Nanobody design against a Paenibacillus helix-turn-helix regulator

The target is a helix-turn-helix transcriptional regulator from Paenibacillus, possibly a single domain of it.

Target sequence: MNTEYDEQPVPMTTMDQVIHSFADHYQLTKRESEIMNLMVVYGYSNKELASHCMISEKTVKNHIEKIRNKVGAGSTRKLLSSFIVHQFTAQ

Starting nanobody, numbered sequentially along the chain: EVQLVESGGGLVQAGGSLRLSCAASGSDSDFWFVGWYRQAPGKQRVVVASILDPTRILYSNSVKGRFTISRDNAKNTVYLQMNSLKPEDTAVYYCWLWDGSGNQYWGQGTQVTVSS

Co-folded model of the target and the binder:
């Protein structure tokens, strides 16, 4: 049976709304927002990002560095924590 | 494969207390971030509390002073102590973990119902 038990996706919609607010706040480009979304919502590695976006890993690293610079985050962990902090402020 | 097992939900009268637990099993990873979200009927899932590191714990304004998030690293377990419960706290509560590899994990949810 095509059951709707637990088929309702965990609210990616909520995370998607937070991504839009985050991107607006830090003035991320569409490409940067897409990369941020794949990292924070789907947990993509640089290699998976490169494959998904059909770009090199070097280009992925450059995009991530630009995102980190706009956010003021010195590491990926700090970038992700900034996103979590934003969730609380975007309520 | 990481599995999250939530417990401690139930029916409680307004002004009462509950303690939610979330045990992570099957994990070989340290978790960078842990938290609790809730979803009231017909509403979006919203963040309730999160631990980013030992010195950085965040609460939504609606629960500050009433709820306390904590973790026991030895048991790989996250807790949410909920005091002074209100009918507005009625929701499905979800445990959330984020490991050092960038993977997110969600529990199945536990129902909390606060009656007046």
């Amino acid at each position: 049976m095509n059951t709707e038990y637990d088929e309702q996706p965990v609210p990616m919609t909520t995370m998607d709304q937070v991504i839009h607010s985050f991107a607006d706040h830090y003035q991320l480009t569409k490409r940067e927002s897409e990369i941020m979304n794949l990292m924070v919502v789907y947990g993509y590695s640089n290699k998976e990002l490169a494959s998904h976006c059909m770009i090199s890993e070097k280009t992925v690293k450059n995009h991530i560095e630009k995102i980190r610079n706009k956010v003021g985050a010195g590491s990926t962990r700090k970038l992700l924590s900034s996103f979590i902090v934003h969730q609380f402020t975007a309520q | 494969e990481v599995q999250l097992v939530e417990s401690g939900g139930g029916l409680v009268q307004a002004g009462g207390s509950l303690r939610l637990s979330c045990a992570a099993s099957g994990s070989d990873s340290d978790f960078w971030f842990v938290g609790w979200y809730r979803q009231a009927p017909g509403k979006q899932r919203v963040v309730v509390a999160s631990i980013l590191d030992p010195t950085r714990i965040l609460y939504s304004n609606s629960v500050k002073g009433r709820f306390t998030i904590s973790r026991d690293n030895a048991k790989n377990t996250v807790y949410l102590q909920m005091n002074s419960l209100k009918p507005e706290d009625t929701a499905v509560y979800y445990c959330w973990l984020w490991d050092g590899s960038g993977n997110q994990y969600w529990g199945q949810g536990t129902q909390v119902t606060v009656s007046s």

All structures and binding effects described here are computed predictions, and none has been measured.

Round 1. As long as Y59M is included, the binder is predicted to fall far behind the starting design, which is the first reference. Tyr59, in the binder's CDR2, only grazes target Phe88, yet with methionine there the complex has no reliable placement. So slight a contact does not explain the loss. The aromatic ring may support the nanobody's own structure in a way a flexible chain cannot.

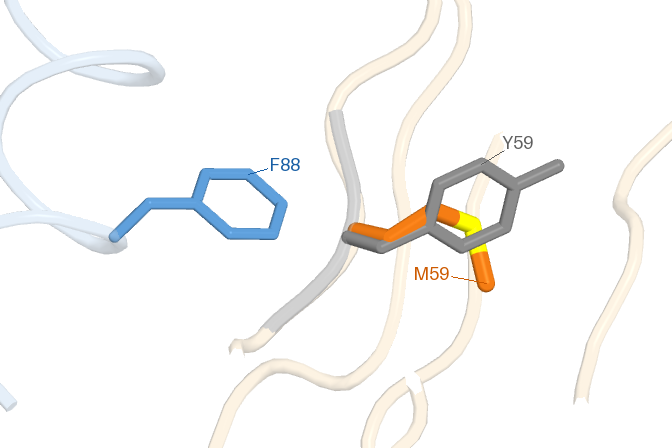
Y59M near target Phe88, overlaid on the earlier design's pose, with the old side chain gray, the new one orange and target residues blue. These views use one predicted model apiece and draw its polar contacts as dashes; some don't hold up in repeat predictions, and the text doesn't count them.

Round 2. Adding R56F to the binder should make predicted binding much weaker. Arg56 in CDR2 just brushes target Val85. Phenylalanine might seem a better neighbor for valine, but the variant cannot be positioned with confidence. The contacts offer no clear reason, and Arg56 stays.

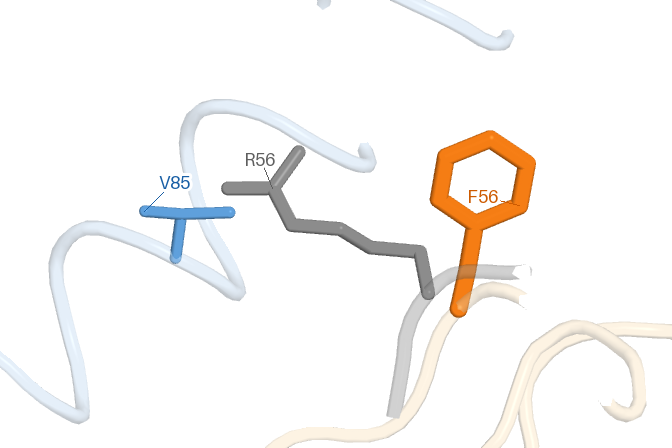
R56F near target Val85, overlaid on the earlier design's pose.

Round 3. When L52A is applied, modelled contact with the target should weaken sharply. Leu52 in CDR2 rests against target Ile84 and hydrogen-bonds to target Arg77 through its backbone. Alanine leaves the binding arrangement uncertain. It still has the backbone to make that bond, so the likelier cause is the loss of nonpolar bulk against Ile84.

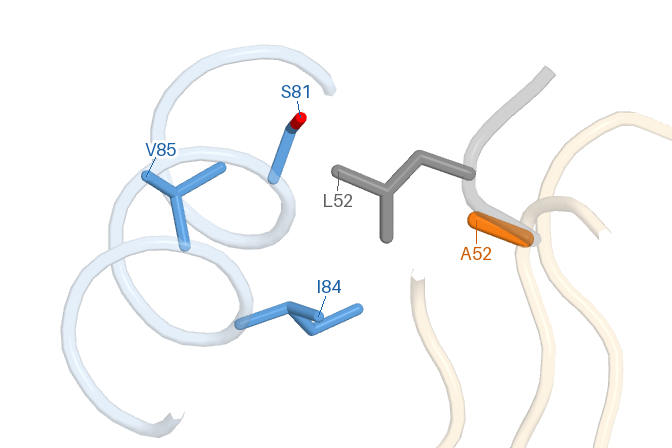
L52A with target Ser81, Ile84 and Val85.

Round 4. With N103R included, the binder is predicted to outbind the reference, and this variant takes its place. Neither asparagine nor arginine at this CDR3 position keeps a steady contact with the target, so the contacts do not account for the gain. Arginine adds reach and positive charge, which could help through longer-range attraction.

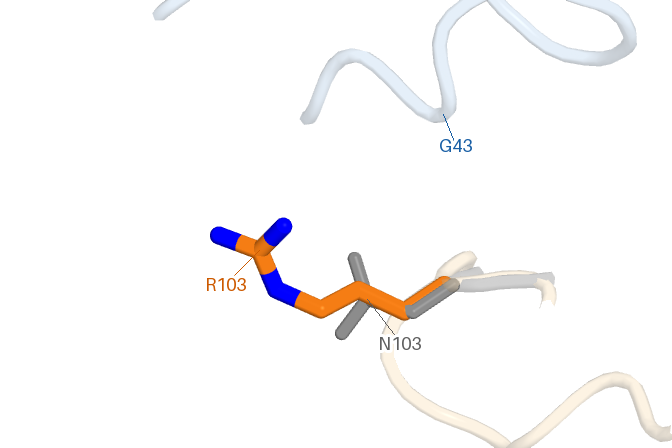
N103R near target Gly43.

Round 5. Adding R56L to the binder should make computed binding far weaker. In the new reference, binder Arg56 lies at the fringe of target Ser81 and Val85, and with leucine no dependable complex emerges. Both an aromatic and an aliphatic replacement now fare badly here, suggesting that arginine has a role its sparse contacts do not reveal.

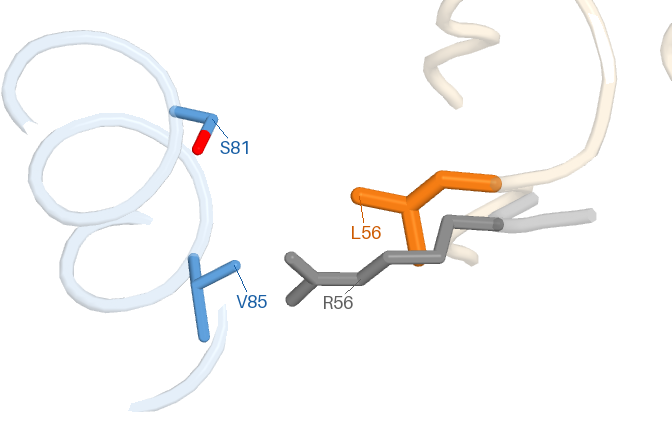
R56L near target Ser81 and Val85, overlaid on the earlier design's pose.

Round 6. When L58F is applied, contact with the target is expected to weaken greatly. Leu58 in CDR2 nestles against target Val85 and Phe88, whereas the phenylalanine variant has no well-defined position on the target. Both side chains are hydrophobic, so shape is the probable issue: a broad, rigid ring may not fit where branched leucine does.

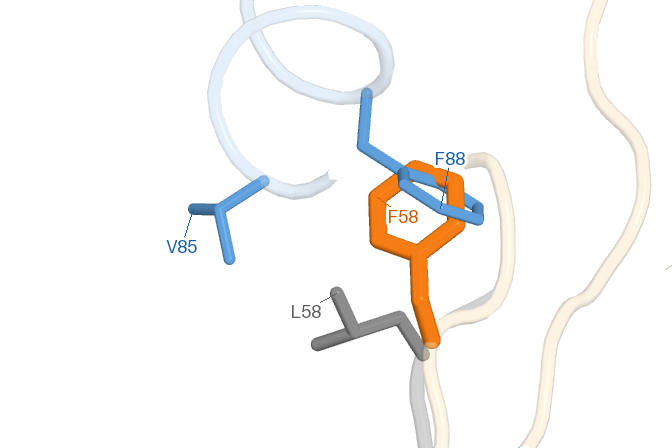
L58F with target Val85 and Phe88, overlaid on the earlier design's pose.

Round 7. As long as F33L is included, the binder is predicted to underperform the reference by a wide margin. Phe33 in CDR1 spans target Arg77, Leu80, Ser81 and Ile84, while leucine reaches only Leu80. The binder shifts, losing the backbone hydrogen bond from its Leu52 to Arg77 and the packing of its Trp98 against Ile84. The ring appears to anchor the binder by covering adjacent helical turns.

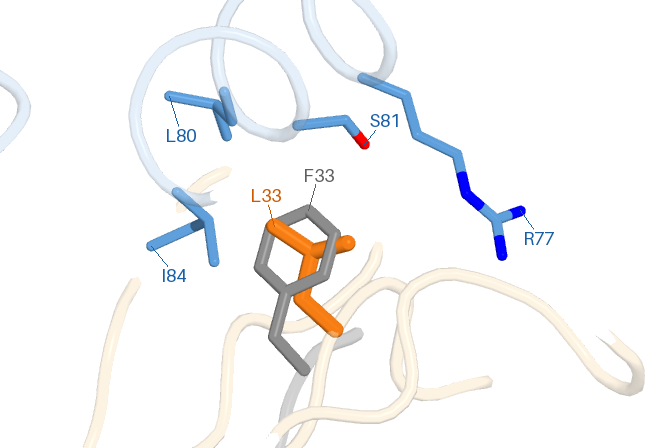
F33L with target Arg77, Leu80, Ser81 and Ile84.

Round 8. Adding Q104R to the binder should make predicted binding tighter, and the reference now carries both N103R and Q104R. Gln104 in CDR3 hydrogen-bonds to the backbone of target Val40, and arginine preserves that bond. Binder Trp98 gains target Met39 and gives up Ile84, while binder Leu52 loses its backbone bond to Arg77. These trades do not clearly explain the improvement, although arginine's charged donor group is well suited to a backbone carbonyl.

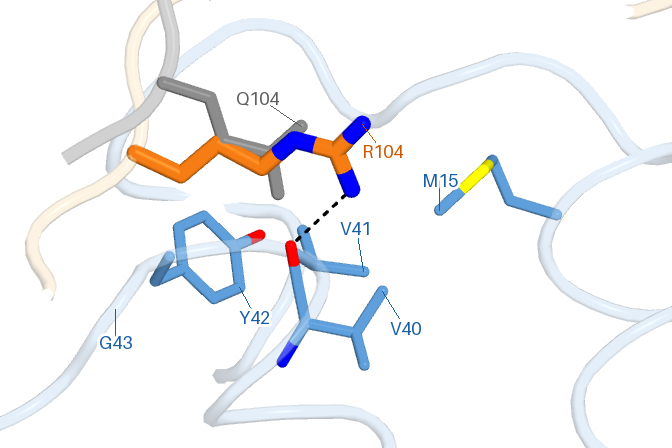
Q104R with target Met15, Val40, Val41, Tyr42 and Gly43.

Round 9. When G102P is applied, modelled contact with the target should weaken. Gly102 in CDR3 hardly meets target Gly43, whereas proline settles against target Leu80. Binder Gln44 gains packing with target Thr14, and Trp98 trades Met39 for Ile84. However, a salt bridge that the reference forms between binder Arg103 and target Glu48 disappears. Proline restricts the backbone and may, in this loop sequence, draw its neighbor away from the glutamate. The reference is unchanged.

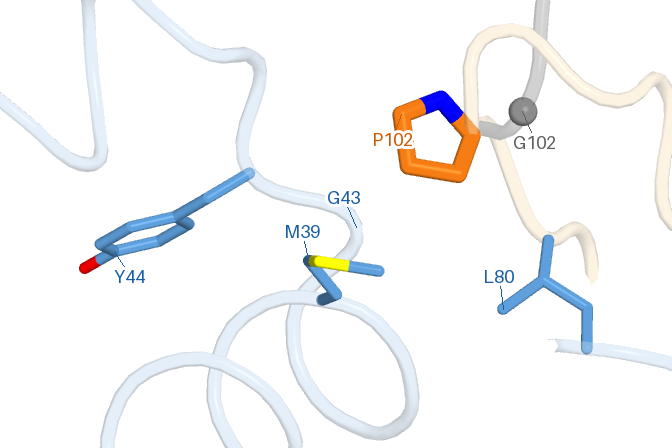
G102P with target Met39, Gly43, Tyr44 and Leu80.

Round 10. With L52Y included, the binder is predicted to trail the reference badly. Binder Leu52 lies against target Ile84, and tyrosine leaves no trustworthy arrangement of the two proteins. Together with the alanine result, this suggests a site with narrow size limits, underfilled by a methyl group and crowded by a phenol ring.

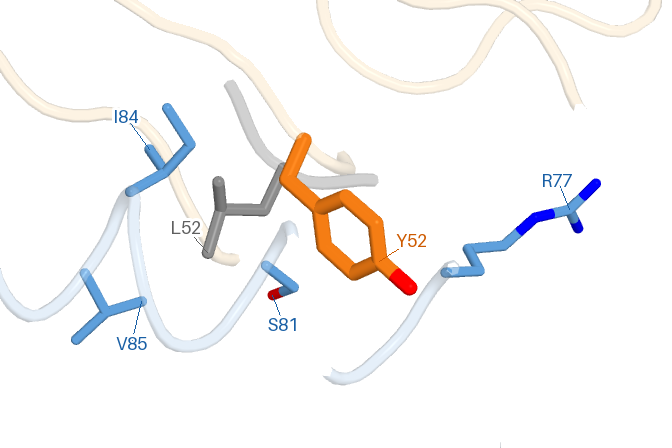
L52Y with target Arg77, Ser81, Ile84 and Val85.

Round 11. Adding S50K+R56N to the binder should make computed binding much weaker. In the reference's CDR2, Ser50 sits against target Phe88 and Arg56 skims Val85. The double variant finds no convincing placement. A long, charged lysine could be hard to accommodate on this nonpolar surface, but replacements of Arg56 alone are just as disruptive, so the blame cannot be divided.

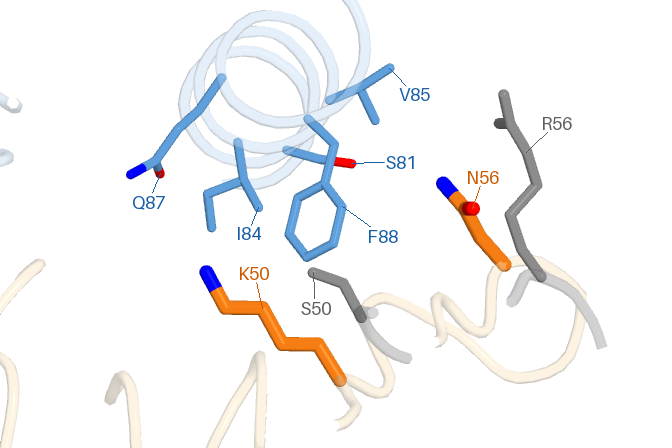
S50K+R56N with target Ser81, Ile84, Val85, Gln87 and Phe88.

Round 12. When W32Y is applied, contact with the target is expected to weaken sharply. Trp32 in CDR1 lies against target Arg77 and Leu80, and its backbone hydrogen-bonds to Arg77. With tyrosine, the binder's position becomes uncertain. Aromatic character alone seems insufficient, perhaps because the larger indole offers a better face for the arginine side chain.

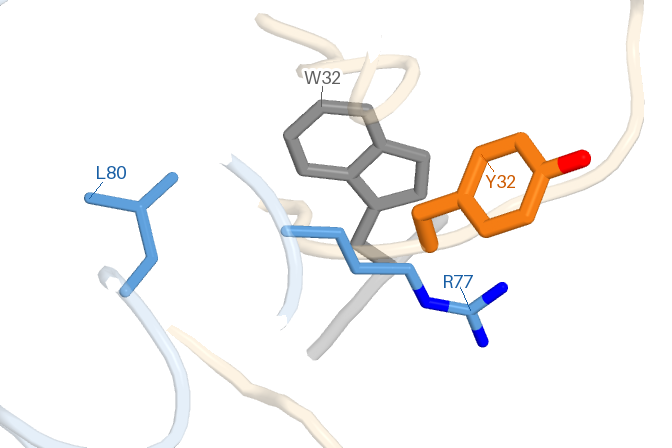
W32Y with target Arg77 and Leu80.

Round 13. As long as L58F is included, this time alongside Q104R, the binder is predicted to fall far short of the reference. Binder Leu58 still contacts target Val85 and Phe88, and phenylalanine again yields no reliable complex. The repeat in a second background supports a local preference for leucine's shape.

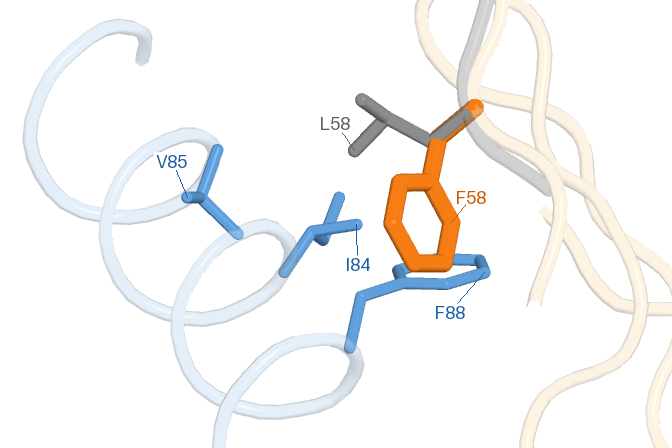
L58F with target Ile84, Val85 and Phe88, overlaid on the earlier design's pose.

Round 14. Adding R56V+R103K to the binder should make predicted binding far weaker. Binder Arg56 only brushes target Val85, while Arg103 forms the salt bridge with target Glu48. The variant cannot be placed with any certainty. Lysine keeps the positive charge but lacks arginine's flat, multiple-donor head. Since losing Arg56 could by itself explain the result, this round does not settle whether lysine can serve at 103.

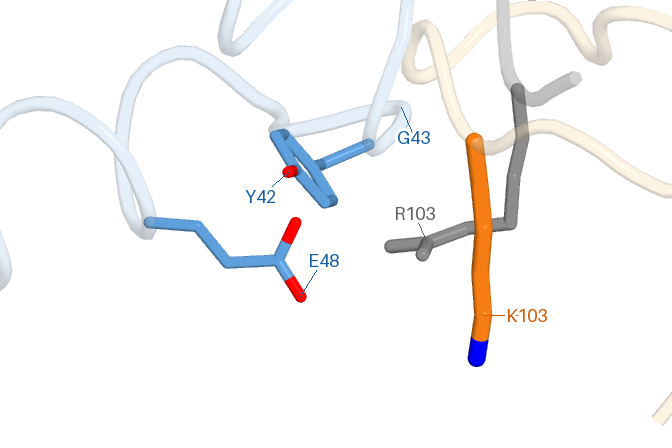
R103K with target Tyr42, Gly43 and Glu48.

Round 15. When R104Y is applied, modelled contact with the target should weaken. Binder Arg104 hydrogen-bonds to the backbone of target Val40, whereas tyrosine leans against target Met15 instead. Framework Arg45 of the binder gains a hydrogen bond to the backbone of target Pro11, but this apparently does not compensate. Glutamine and arginine both reach Val40, which suggests that position 104 favors a flexible hydrogen-bond donor. Arg104 stays.

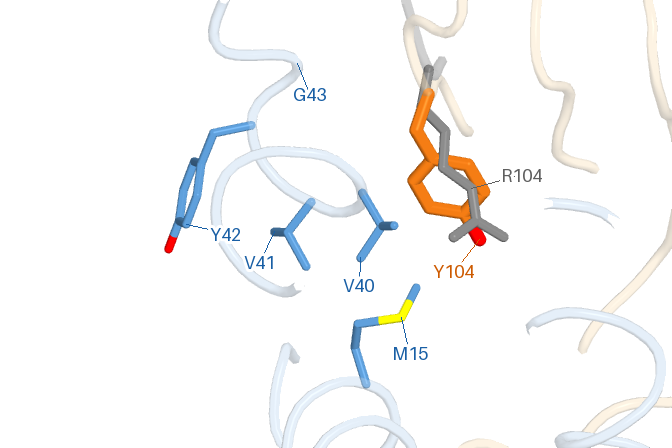
R104Y with target Met15, Val40, Val41, Tyr42 and Gly43.

Round 16. With G100D+G102P included, the binder is predicted to outbind the reference, and both CDR3 replacements are carried forward. Position 100 has no steady target contact as either glycine or aspartate. Position 102 goes from grazing target Gly43 to packing against target Thr76 and Leu80. Binder Trp98 trades Met39 for Ile84, and framework Trp106 gains target Tyr42 and Gly43. Binder Trp32 loses Leu80, and Arg45 loses its backbone bond to target Thr14. Unlike in round 9, the Arg103 salt bridge to Glu48 survives. Because G102P alone does worse on the same reference, Asp100 makes the difference in the presence of proline, possibly by shaping the loop. Its effect without proline is untested.

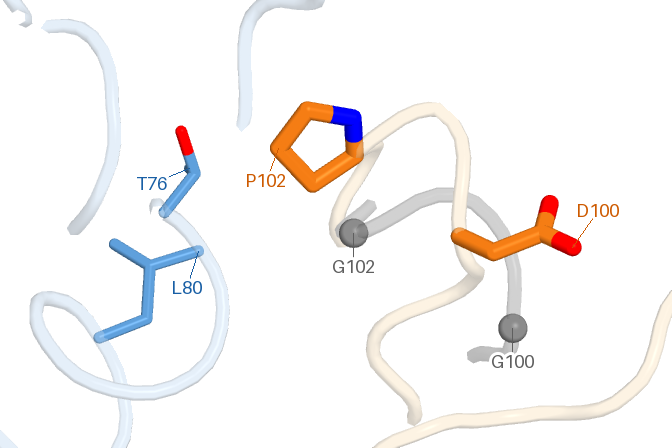
G100D+G102P with target Thr76 and Leu80.

Round 17. Adding S50L+R56G to the binder should make computed binding weaker. Binder Ser50 sits against target Phe88, but leucine only skims Ile84, and Gly56 loses arginine's light touch on Val85. The binder shifts. Its Asp53 gains a backbone hydrogen bond to target Arg77, and the backbones of its Ser101 and Pro102 bond to those of target Asn46 and Ser45, respectively. Meanwhile framework Val47 loses its packing against target Gln87 and Gln91 and its backbone bond to Gln91. The larger leucine may push this edge away, though the two replacements cannot be separated. Neither is kept.

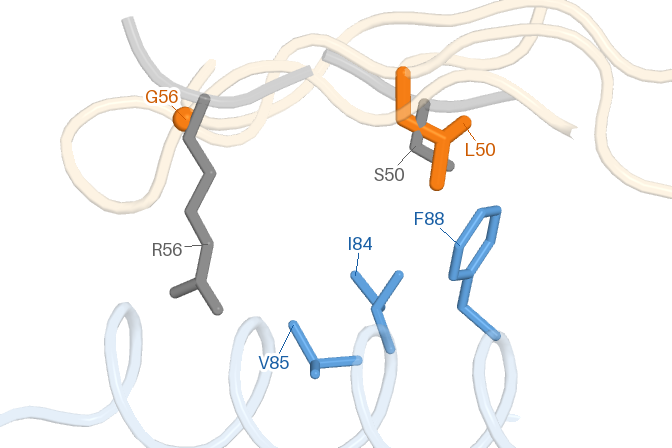
S50L+R56G with target Ile84, Val85 and Phe88.

The best design is the round 16 variant, carrying G100D+G102P+N103R+Q104R, all in CDR3. It is predicted to bind far better than the starting design, with a confidently modelled interface.

Final sequence: EVQLVESGGGLVQAGGSLRLSCAASGSDSDFWFVGWYRQAPGKQRVVVASILDPTRILYSNSVKGRFTISRDNAKNTVYLQMNSLKPEDTAVYYCWLWDDSPRRYWGQGTQVTVSS

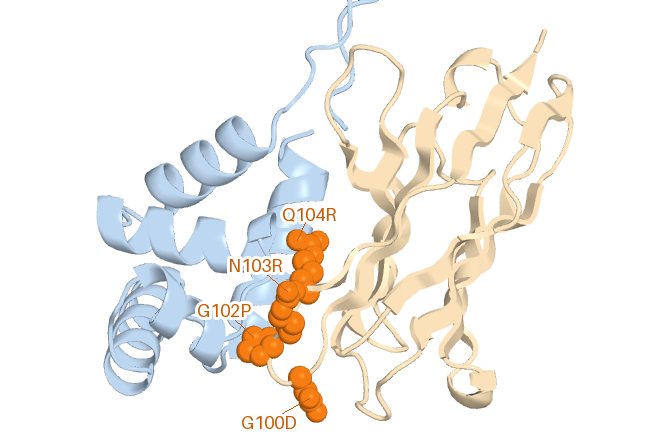
The whole final complex, with the target pale blue, the binder pale orange and side chains that differ from the start shown as orange spheres.

The predictions favor a binder that closely fits the target's helical surface from Arg77 to Phe88. Large aromatics suit one part, with binder Trp32 against Arg77 and Phe33 across Arg77, Leu80, Ser81 and Ile84. Medium-sized aliphatic side chains suit the next, with Leu52 on Ile84 and Leu58 on Val85 and Phe88. Small Ser50 fits beside Phe88, although it is never replaced alone. Binder Val47 covers Gln87, Phe88 and Gln91, Trp96 and Trp98 meet Ile84, and Trp106 covers Val41 through Gly43, but none of these is varied.

In CDR3, the predictions favor arginine at 103 to pair with target Glu48, arginine at 104 to bond with the backbone at Val40 and Gly43, and proline at 102 against Thr76 and Leu80 when Asp100 accompanies it. They argue against smaller side chains at 32 and 33, alanine or tyrosine at 52, a ring at 58 or 104, and Pro102 on its own. They also favor retaining binder Arg56 and Tyr59, since every variant lacking either is predicted to bind worse, even though both make little contact with the target.